Designing a minibinder for a Rhodospirillales ester cyclase

Target, an ester cyclase from Rhodospirillales (possibly one domain of it): MDTAALHENTDLVRRFIEQVWQQGRVERITDFVTAGFVENAYEPRTREGHAATVRTLLAAVPDAAWTIERTTAQDDRVVCELRVRGTHLGPFRAIPASGNRIDARQYRTFRIEGGLIAEHWALFDTAAFLRQIEAAPHTAEARAGAAERANE

Starting binder: MSLEEQLFEALRNGDDAKAEELKQQLTKTSSFVELAQAMFDVKDESERLQEAFIDVLEEFVERNR

In silico complex, binder last:
Amino acid sequence: MDTAALHENTDLVRRFIEQVWQQGRVERITDFVTAGFVENAYEPRTREGHAATVRTLLAAVPDAAWTIERTTAQDDRVVCELRVRGTHLGPFRAIPASGNRIDARQYRTFRIEGGLIAEHWALFDTAAFLRQIEAAPHTAEARAGAAERANE
Amino acid sequence: MSLEEQLFEALRNGDDAKAEELKQQLTKTSSFVELAQAMFDVKDESERLQEAFIDVLEEFVERNR
């Protein structure tokens, strides 16, 4: 695959992340993917599962920001190294909003076919994310408890 | 068993010495895209193992800067 095709694949993926994830425009997924698109990271394994996952994360972290640290394109694949930063302001699973900052690592792989995304995979550092949102409120409640116990 | 499979087993077992050895071999013998795809193909793994996979990918990038 020549260098121009690798750049085009990378540009497609960068626009996908910007529009669908960063901007939350899940309706745009259809413009980026093939008719036979396969989602490997989310359930259902379709564009609908991808859209639902975007909505779930943005409900929990409405100010989420994705930084693409690096892209690597080889053959028909693009791998993205990302950071997801924001504030845990909505419930996630059984965990109510904590107000804690999150900063979690993420990797995504895309298979490109005919200038469109044919398959998607993702690794999200969920262990780190859960540790961050389950941490005790580090400032207000901790200080109130410490002040109550402390001899001032 | 492939080098990738051996690494995954070492990570599952917490065998840090073996995992380190295998990471060094993989950095010399695999492309980043090939390694990443092998890790993505391992589905339904624990959150700890997924975190370990992310660590491996970051270490690969650092070693190949």
């Amino acid at each position: 695959m020549d260098t121009a095709a690798l750049h085009e694949n990378t540009d497609l993926v960068r626009r996908f992340i910007e529009q669908v994830w960063q901007q939350g425009r899940v309706e745009r997924i259809t413009d980026f993917v093939t008719a036979g698109f396969v989602e490997n990271a989310y359930e259902p394994r379709t564009r609908e599962g991808h859209a639902a996952t975007v909505r779930t994360l943005l409900a929990a972290v409405p100010d989420a920001a994705w930084t693409i640290e690096r892209t690597t394109a080889q053959d028909d694949r693009v791998v993205c190294e990302l950071r997801v930063r924001g504030t845990h302001l909505g419930p996630f699973r059984a965990i109510p909003a904590s107000g804690n900052r999150i900063d979690a690592r993420q990797y995504r792989t895309f298979r490109i076919e005919g200038g469109l995304i044919a398959e998607h995979w993702a690794l999200f550092d969920t262990a780190a994310f859960l540790r961050q949102i389950e941490a005790a409120p580090h400032t207000a409640e901790a200080r109130a408890g410490a002040a109550e116990r402390a001899n001032e | 068993m492939s080098l990738e499979e051996q690494l995954f087993e070492a990570l599952r077992n917490g065998d840090d010495a073996k995992a380190e050895e295998l990471k060094q071999q993989l950095t010399k013998t695999s492309s980043f895209v090939e390694l990443a795809q092998a890790m993505f193909d391992v589905k339904d793994e624990s959150e700890r193992l997924q975190e370990a996979f992310i660590d491996v990918l970051e270490e690969f990038v650092e070693r190949n800067r």

All structures and binding effects described here are computed, not measured.

1. Q: K23Y replaces a lysine in the binder's helix 2 that has no steady contact with the target. Is this variant worth synthesizing for tighter binding? A: Likely yes: predicted binding improves, and it becomes the current lead. Y23 has no steady contact either. Elsewhere, binder E58 gains a backbone hydrogen bond with target Y107, while binder E47 leaves target A127. Any benefit is probably indirect.

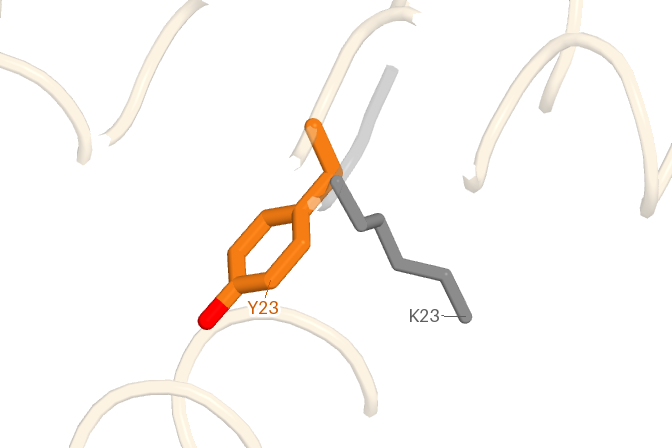
K23Y has no target residue near enough to draw; close-ups show old side chains in gray, new ones in orange and target residues in blue. In every panel, a dashed line is a polar contact in that particular model; the text follows the consensus of the predictions, so the two can differ.

2. Q: Binder E47, in helix 4, forms a salt bridge with target R93 and rests against target T126. If the binder carried E47D, would binding get stronger? A: No, it is predicted to stay about the same, so the current lead stands. The shorter D47 loses the bridge but touches target T126 and A127. Either that bridge contributes little or the added packing makes up for it.

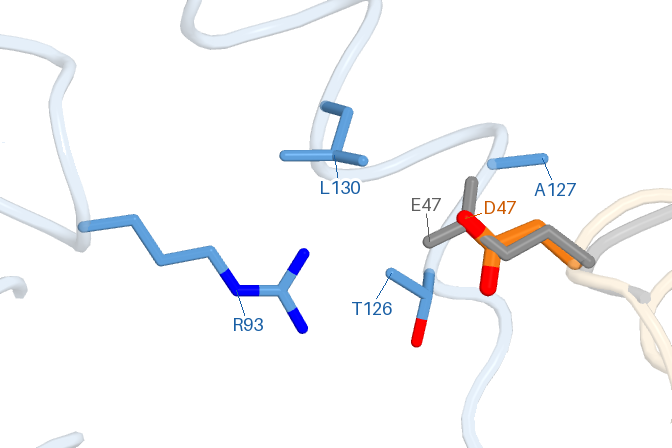
E47D with target R93, T126, A127 and L130.

3. Q: In binder helix 3, Q37 lies against target W121, and F40 covers target strand residues Y107 to T109 and W121 to L123. L49, in helix 4, has no steady target contact. Tighter or looser binding after Q37M, F40Y and L49A? A: Looser, by prediction, and the set is dropped. M37 still touches target W121, and A49 stays off the interface. Y40 hydrogen-bonds to target T109 but gives up Y107 and R108. The cost cannot be assigned to any one mutation.

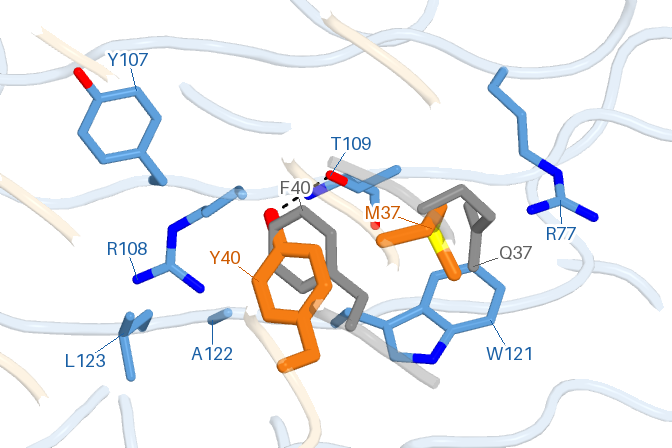
F40Y and Q37M with target residues including R77, Y107, T109 and W121.

4. Q: F60Y adds a hydroxyl to a binder ring in helix 4 that has no lasting contact with the target. In which direction does binding move? A: No directional change is predicted, and F60 stays. Y60 also finds no target partner, which probably explains why the extra polar group makes no difference.

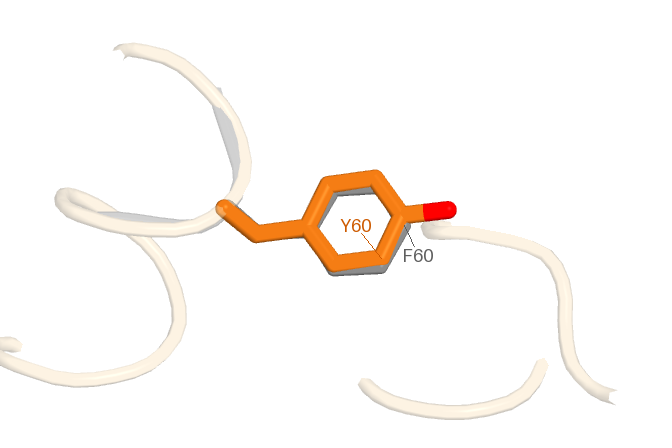
F60Y, with no target residue close enough to show.

5. Q: Binder D55, in helix 4, forms a salt bridge with target R105. Would you expect D55Q to help the binder engage the target? A: No, it is expected to hinder engagement, so D55 stays. Q55 has no steady target contact. Glutamine is polar but neutral, so the likely cost is the lost charge pairing with the arginine.

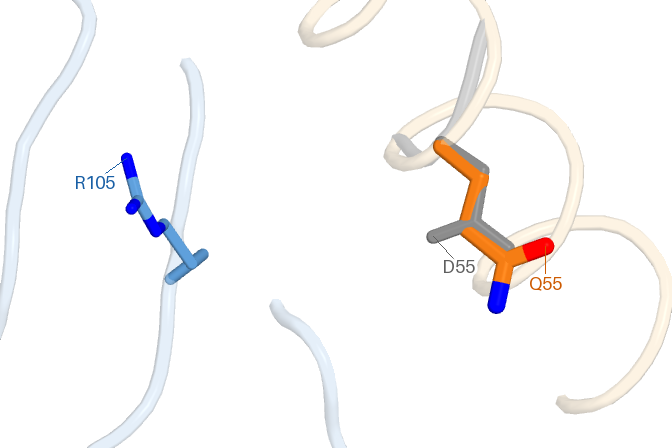
D55Q beside target R105.

6. Q: Binder D41, in helix 3, only grazes target W121. Is the D41N variant worth making if the goal is tighter binding? A: Probably not; predicted binding looks unchanged, and the current lead remains. N41 brushes the same tryptophan just as lightly. Unlike D55, this aspartate has no salt bridge to the target to lose, and its charge seems dispensable.

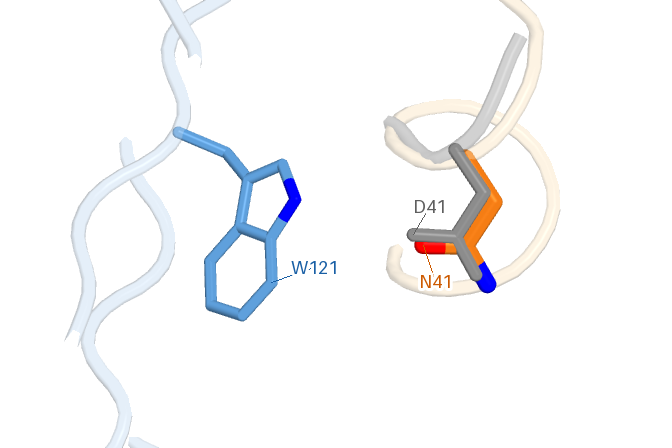
D41N beside target W121.

7. Q: Binder loop residue S31 hydrogen-bonds to target Q74. Binder D55 and E58 both pair with target R105, and E58 also has a backbone hydrogen bond with target Y107 and sits near the like-charged target E81. If the binder carried S31F, D55G and E58R, would binding strengthen? A: No, it is predicted to weaken sharply, and the design is set aside. No reliable bound structure emerges, so new contacts are unknown. Removing both acids and bringing an arginine toward target R105 could be responsible, as could a helix-loosening glycine or the bulky F31.

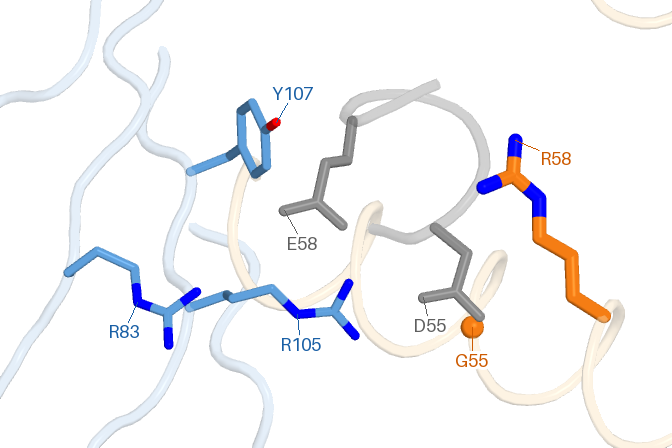
E58R and D55G laid onto the earlier design's pose, with target R83, R105 and Y107.

8. Q: Binder F40 covers the target strands around T109 and W121, and binder D41 skims that tryptophan. Binder I54, in helix 4, nestles against target R105, Y107, L123, F124 and D125. Tighter or looser after F40Y, D41M and I54E? A: Much looser in the prediction, so none is kept. The binder cannot be placed with confidence. I54E is a plausible culprit, since it puts a charge into a largely hydrophobic patch beside target D125, but it is not tested alone.

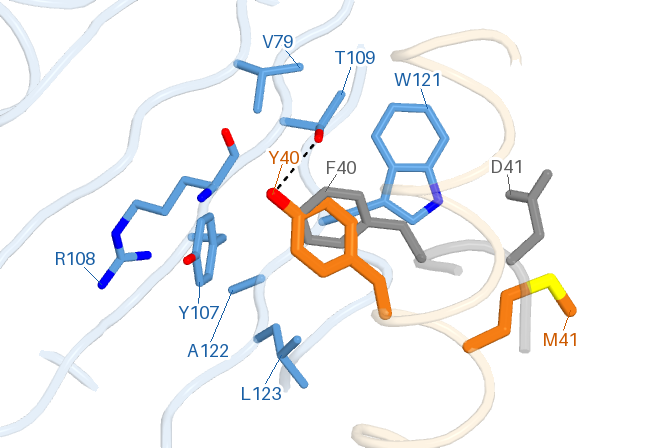
F40Y and D41M with target residues including Y107, T109, W121 and L123.

9. Q: Binder S31 hydrogen-bonds to target Q74, binder M39 in helix 3 has no steady target contact, and binder F40 lies across the target strands. Which way does binding move with S31T, M39A and F40Y? A: Upward: predicted binding improves greatly, and this becomes the current lead. T31 keeps the hydrogen bond and also packs against target Q74, while A39 lightly touches target L123. Y40 hydrogen-bonds to target T109, including its backbone, and stays against W121, A122 and L123. Binder E51 gains a bridge to target R105, and binder E47 reaches target A127 and L130. The smaller A39 may let the helices settle more snugly, but the credit belongs to the set: F40Y also appears in designs 3 and 8, which fare worse.

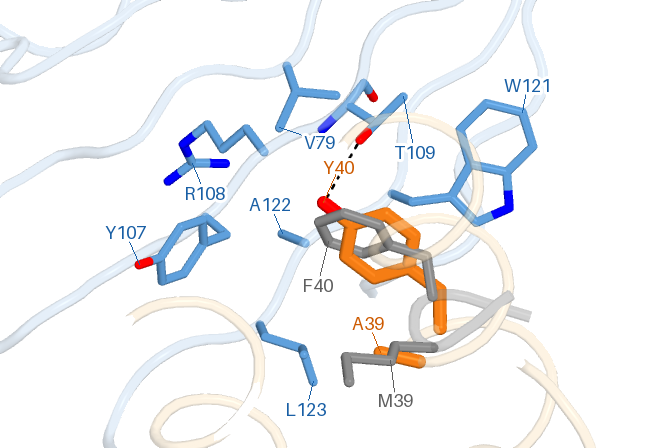
F40Y and M39A with target residues including T109, W121, A122 and L123.

10. Q: R48E reverses the charge of a binder residue in helix 4 that just brushes target A127. Would you expect it to help engagement? A: No, predicted engagement seems unaffected, so R48 stays. E48 makes the same faint contact. Neither side chain has a charged partner on the target, which probably explains the tolerance.

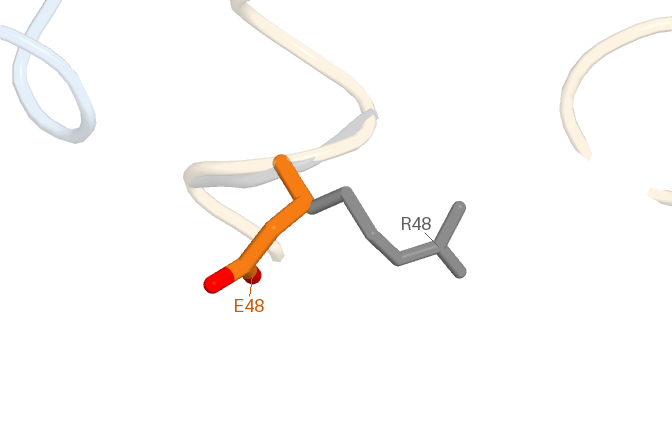
R48E, with no target residue within drawing range.

11. Q: In the current lead, binder D55 still pairs with target R105. Is D55Y worth synthesizing for tighter binding? A: No, it is predicted to bind worse and is not kept. Y55 finds no steady contact, and binder E51 also loses its bridge to target R105. A neutral amide and an aromatic ring both fall short at 55, which suggests that the negative charge is what counts.

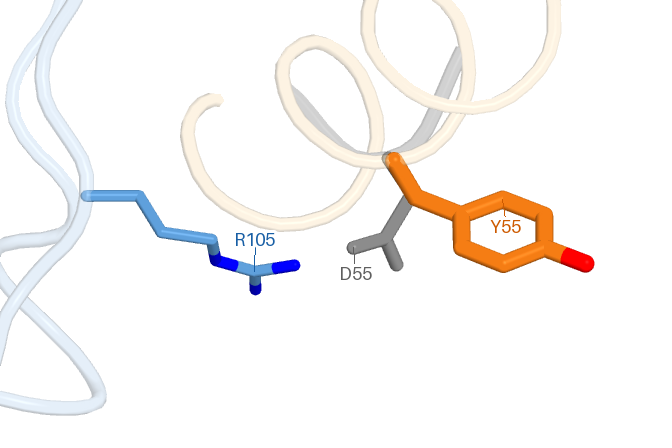
D55Y beside target R105.

12. Q: Binder E51, in helix 4, bridges to target R105 and R131 and lies against target A127 and the like-charged D125. If the binder carried E51K, would binding get stronger? A: No, it is predicted to weaken instead, so E51 stays. K51 loses the bridges and the packing, and puts a positive charge near target R105. Attraction to the arginines apparently outweighs any repulsion from target D125.

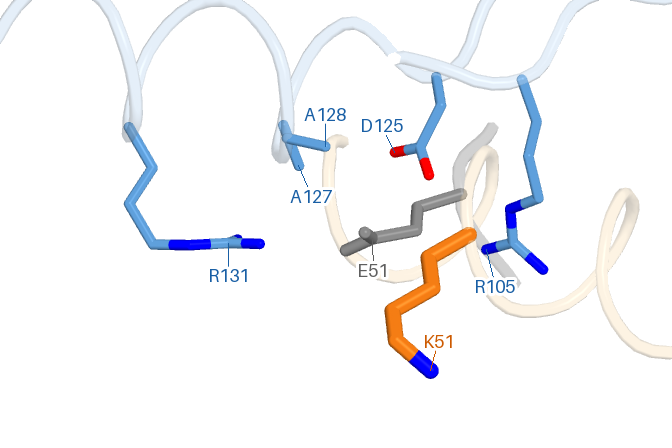
E51K with target R105, D125, A127, A128 and R131.

13. Q: Binder K18 and Q24, in helix 2, have no steady target contacts. Binder Q37 now hydrogen-bonds to target R77 as well as touching W121. Tighter or looser after K18R, Q24D and Q37M? A: Looser, as modelled, and the current lead holds. R18 and D24 stay off the interface. M37 rests on target T109 and W121 but loses the bond to R77. That loss is a reasonable suspect, though the helix 2 mutations could act through the binder's fold.

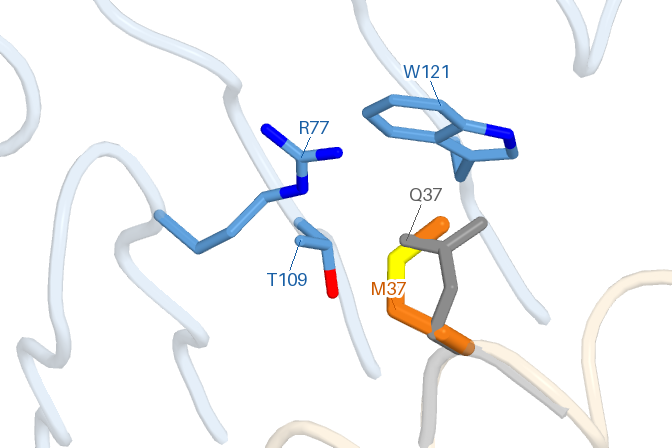
Q37M with target R77, T109 and W121.

14. Q: Along binder helix 4, Q50 grazes target F124, E51 pairs with target R105 and R131, and V61 rests on target R70. In which direction do Q50F, E51Y and V61W move binding? A: Steeply downward in the prediction, and the design is discarded. No dependable binding arrangement is found. Losing the acid at 51 would fit design 12, but the added aromatic bulk may also crowd the interface.

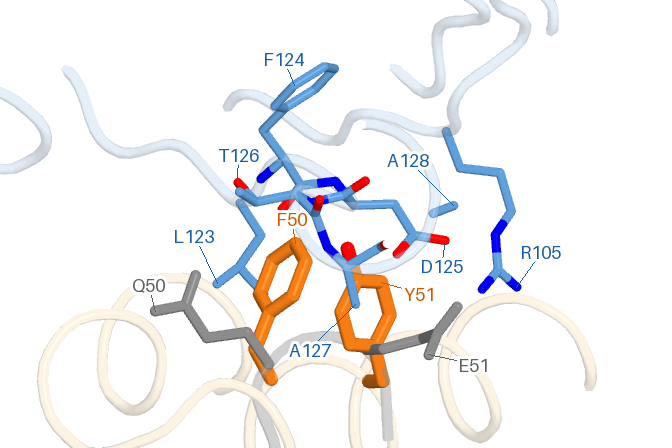
E51Y and Q50F laid onto the earlier design's pose, with target residues including R105, F124 and D125.

15. Q: Binder T31, Q37 and Y40 hydrogen-bond to target Q74, R77 and T109, respectively. Would you expect T31H, Q37I and Y40M to help engagement? A: No, they are predicted to hinder it greatly, so none is carried forward. H31 hardly reaches target Q74, I37 merely leans on target R77, and M40 covers the strands without bonding to target T109. Binder E51 also loses its bridge to target R105. Packing alone seems a poor substitute for these polar contacts, though their separate shares are unknown.

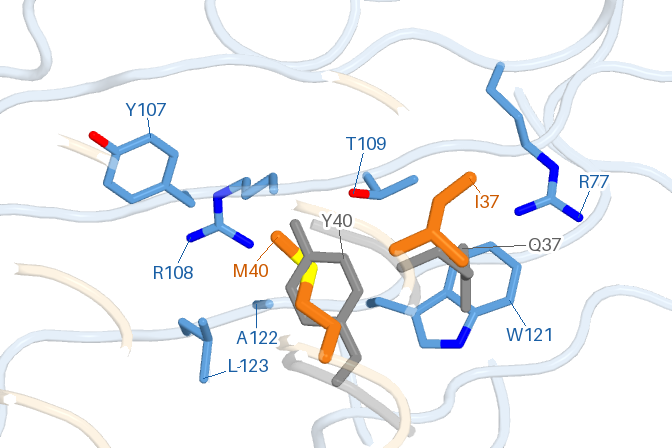
Y40M and Q37I with target residues including R77, Y107, T109 and W121.

16. Q: Binder D44, in the loop between helices 3 and 4, has no steady target contact. Is D44Q worth synthesizing for tighter binding? A: No, predicted binding is far worse, and D44 stays. The variant has no trustworthy bound structure, and target contacts do not explain why. The aspartate may help shape the loop that positions both binding helices.

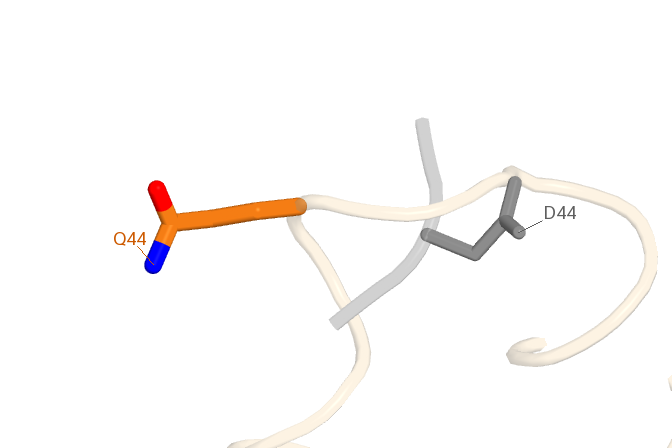
D44Q, with no target residue near enough to appear.

The best design overall is design 9, which carries K23Y, S31T, M39A and F40Y. It has a confidently modelled interface and is predicted to bind far better than the starting binder.

Final binder: MSLEEQLFEALRNGDDAKAEELYQQLTKTSTFVELAQAAYDVKDESERLQEAFIDVLEEFVERNR

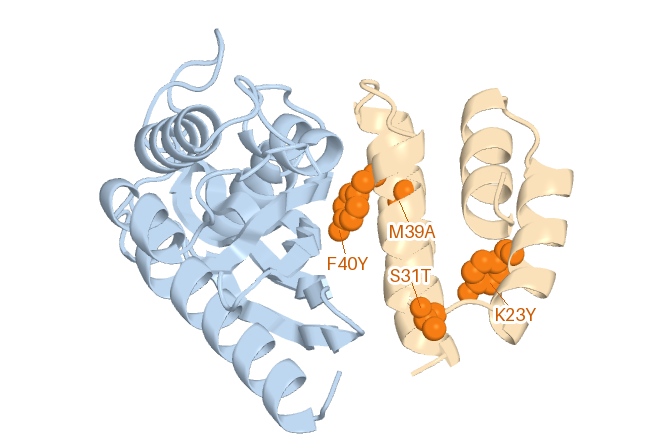
The final complex, with the target in pale blue, the binder in pale orange and the side chains that differ from the start as orange spheres.

What does this target want? The predictions favor acids on binder helix 4 facing the target's arginines. Single mutations support this for D55, opposite target R105, and E51, opposite target R105 and R131. Binder E58 also pairs with target R105, but is never tested alone.

The modelled hydrophobic contacts come from binder I54 and L57 around target Y107, and binder F32, V33 and A36 around target V79. Beside these, the predictions favor hydrogen-bonding side chains: binder T31 for target Q74, binder Q37 for target R77, and binder Y40 for target T109, accompanied by a small A39. The evidence for these choices comes from combined mutations.

Away from the interface, the predictions favor binder Y23 and D44, while the substitutions tried singly at binder 41, 47, 48 and 60 make little difference. They argue against removing the acids at 51 and 55 and, less certainly, against a charge at 54, several added aromatics on helix 4, or a purely hydrophobic residue at 37.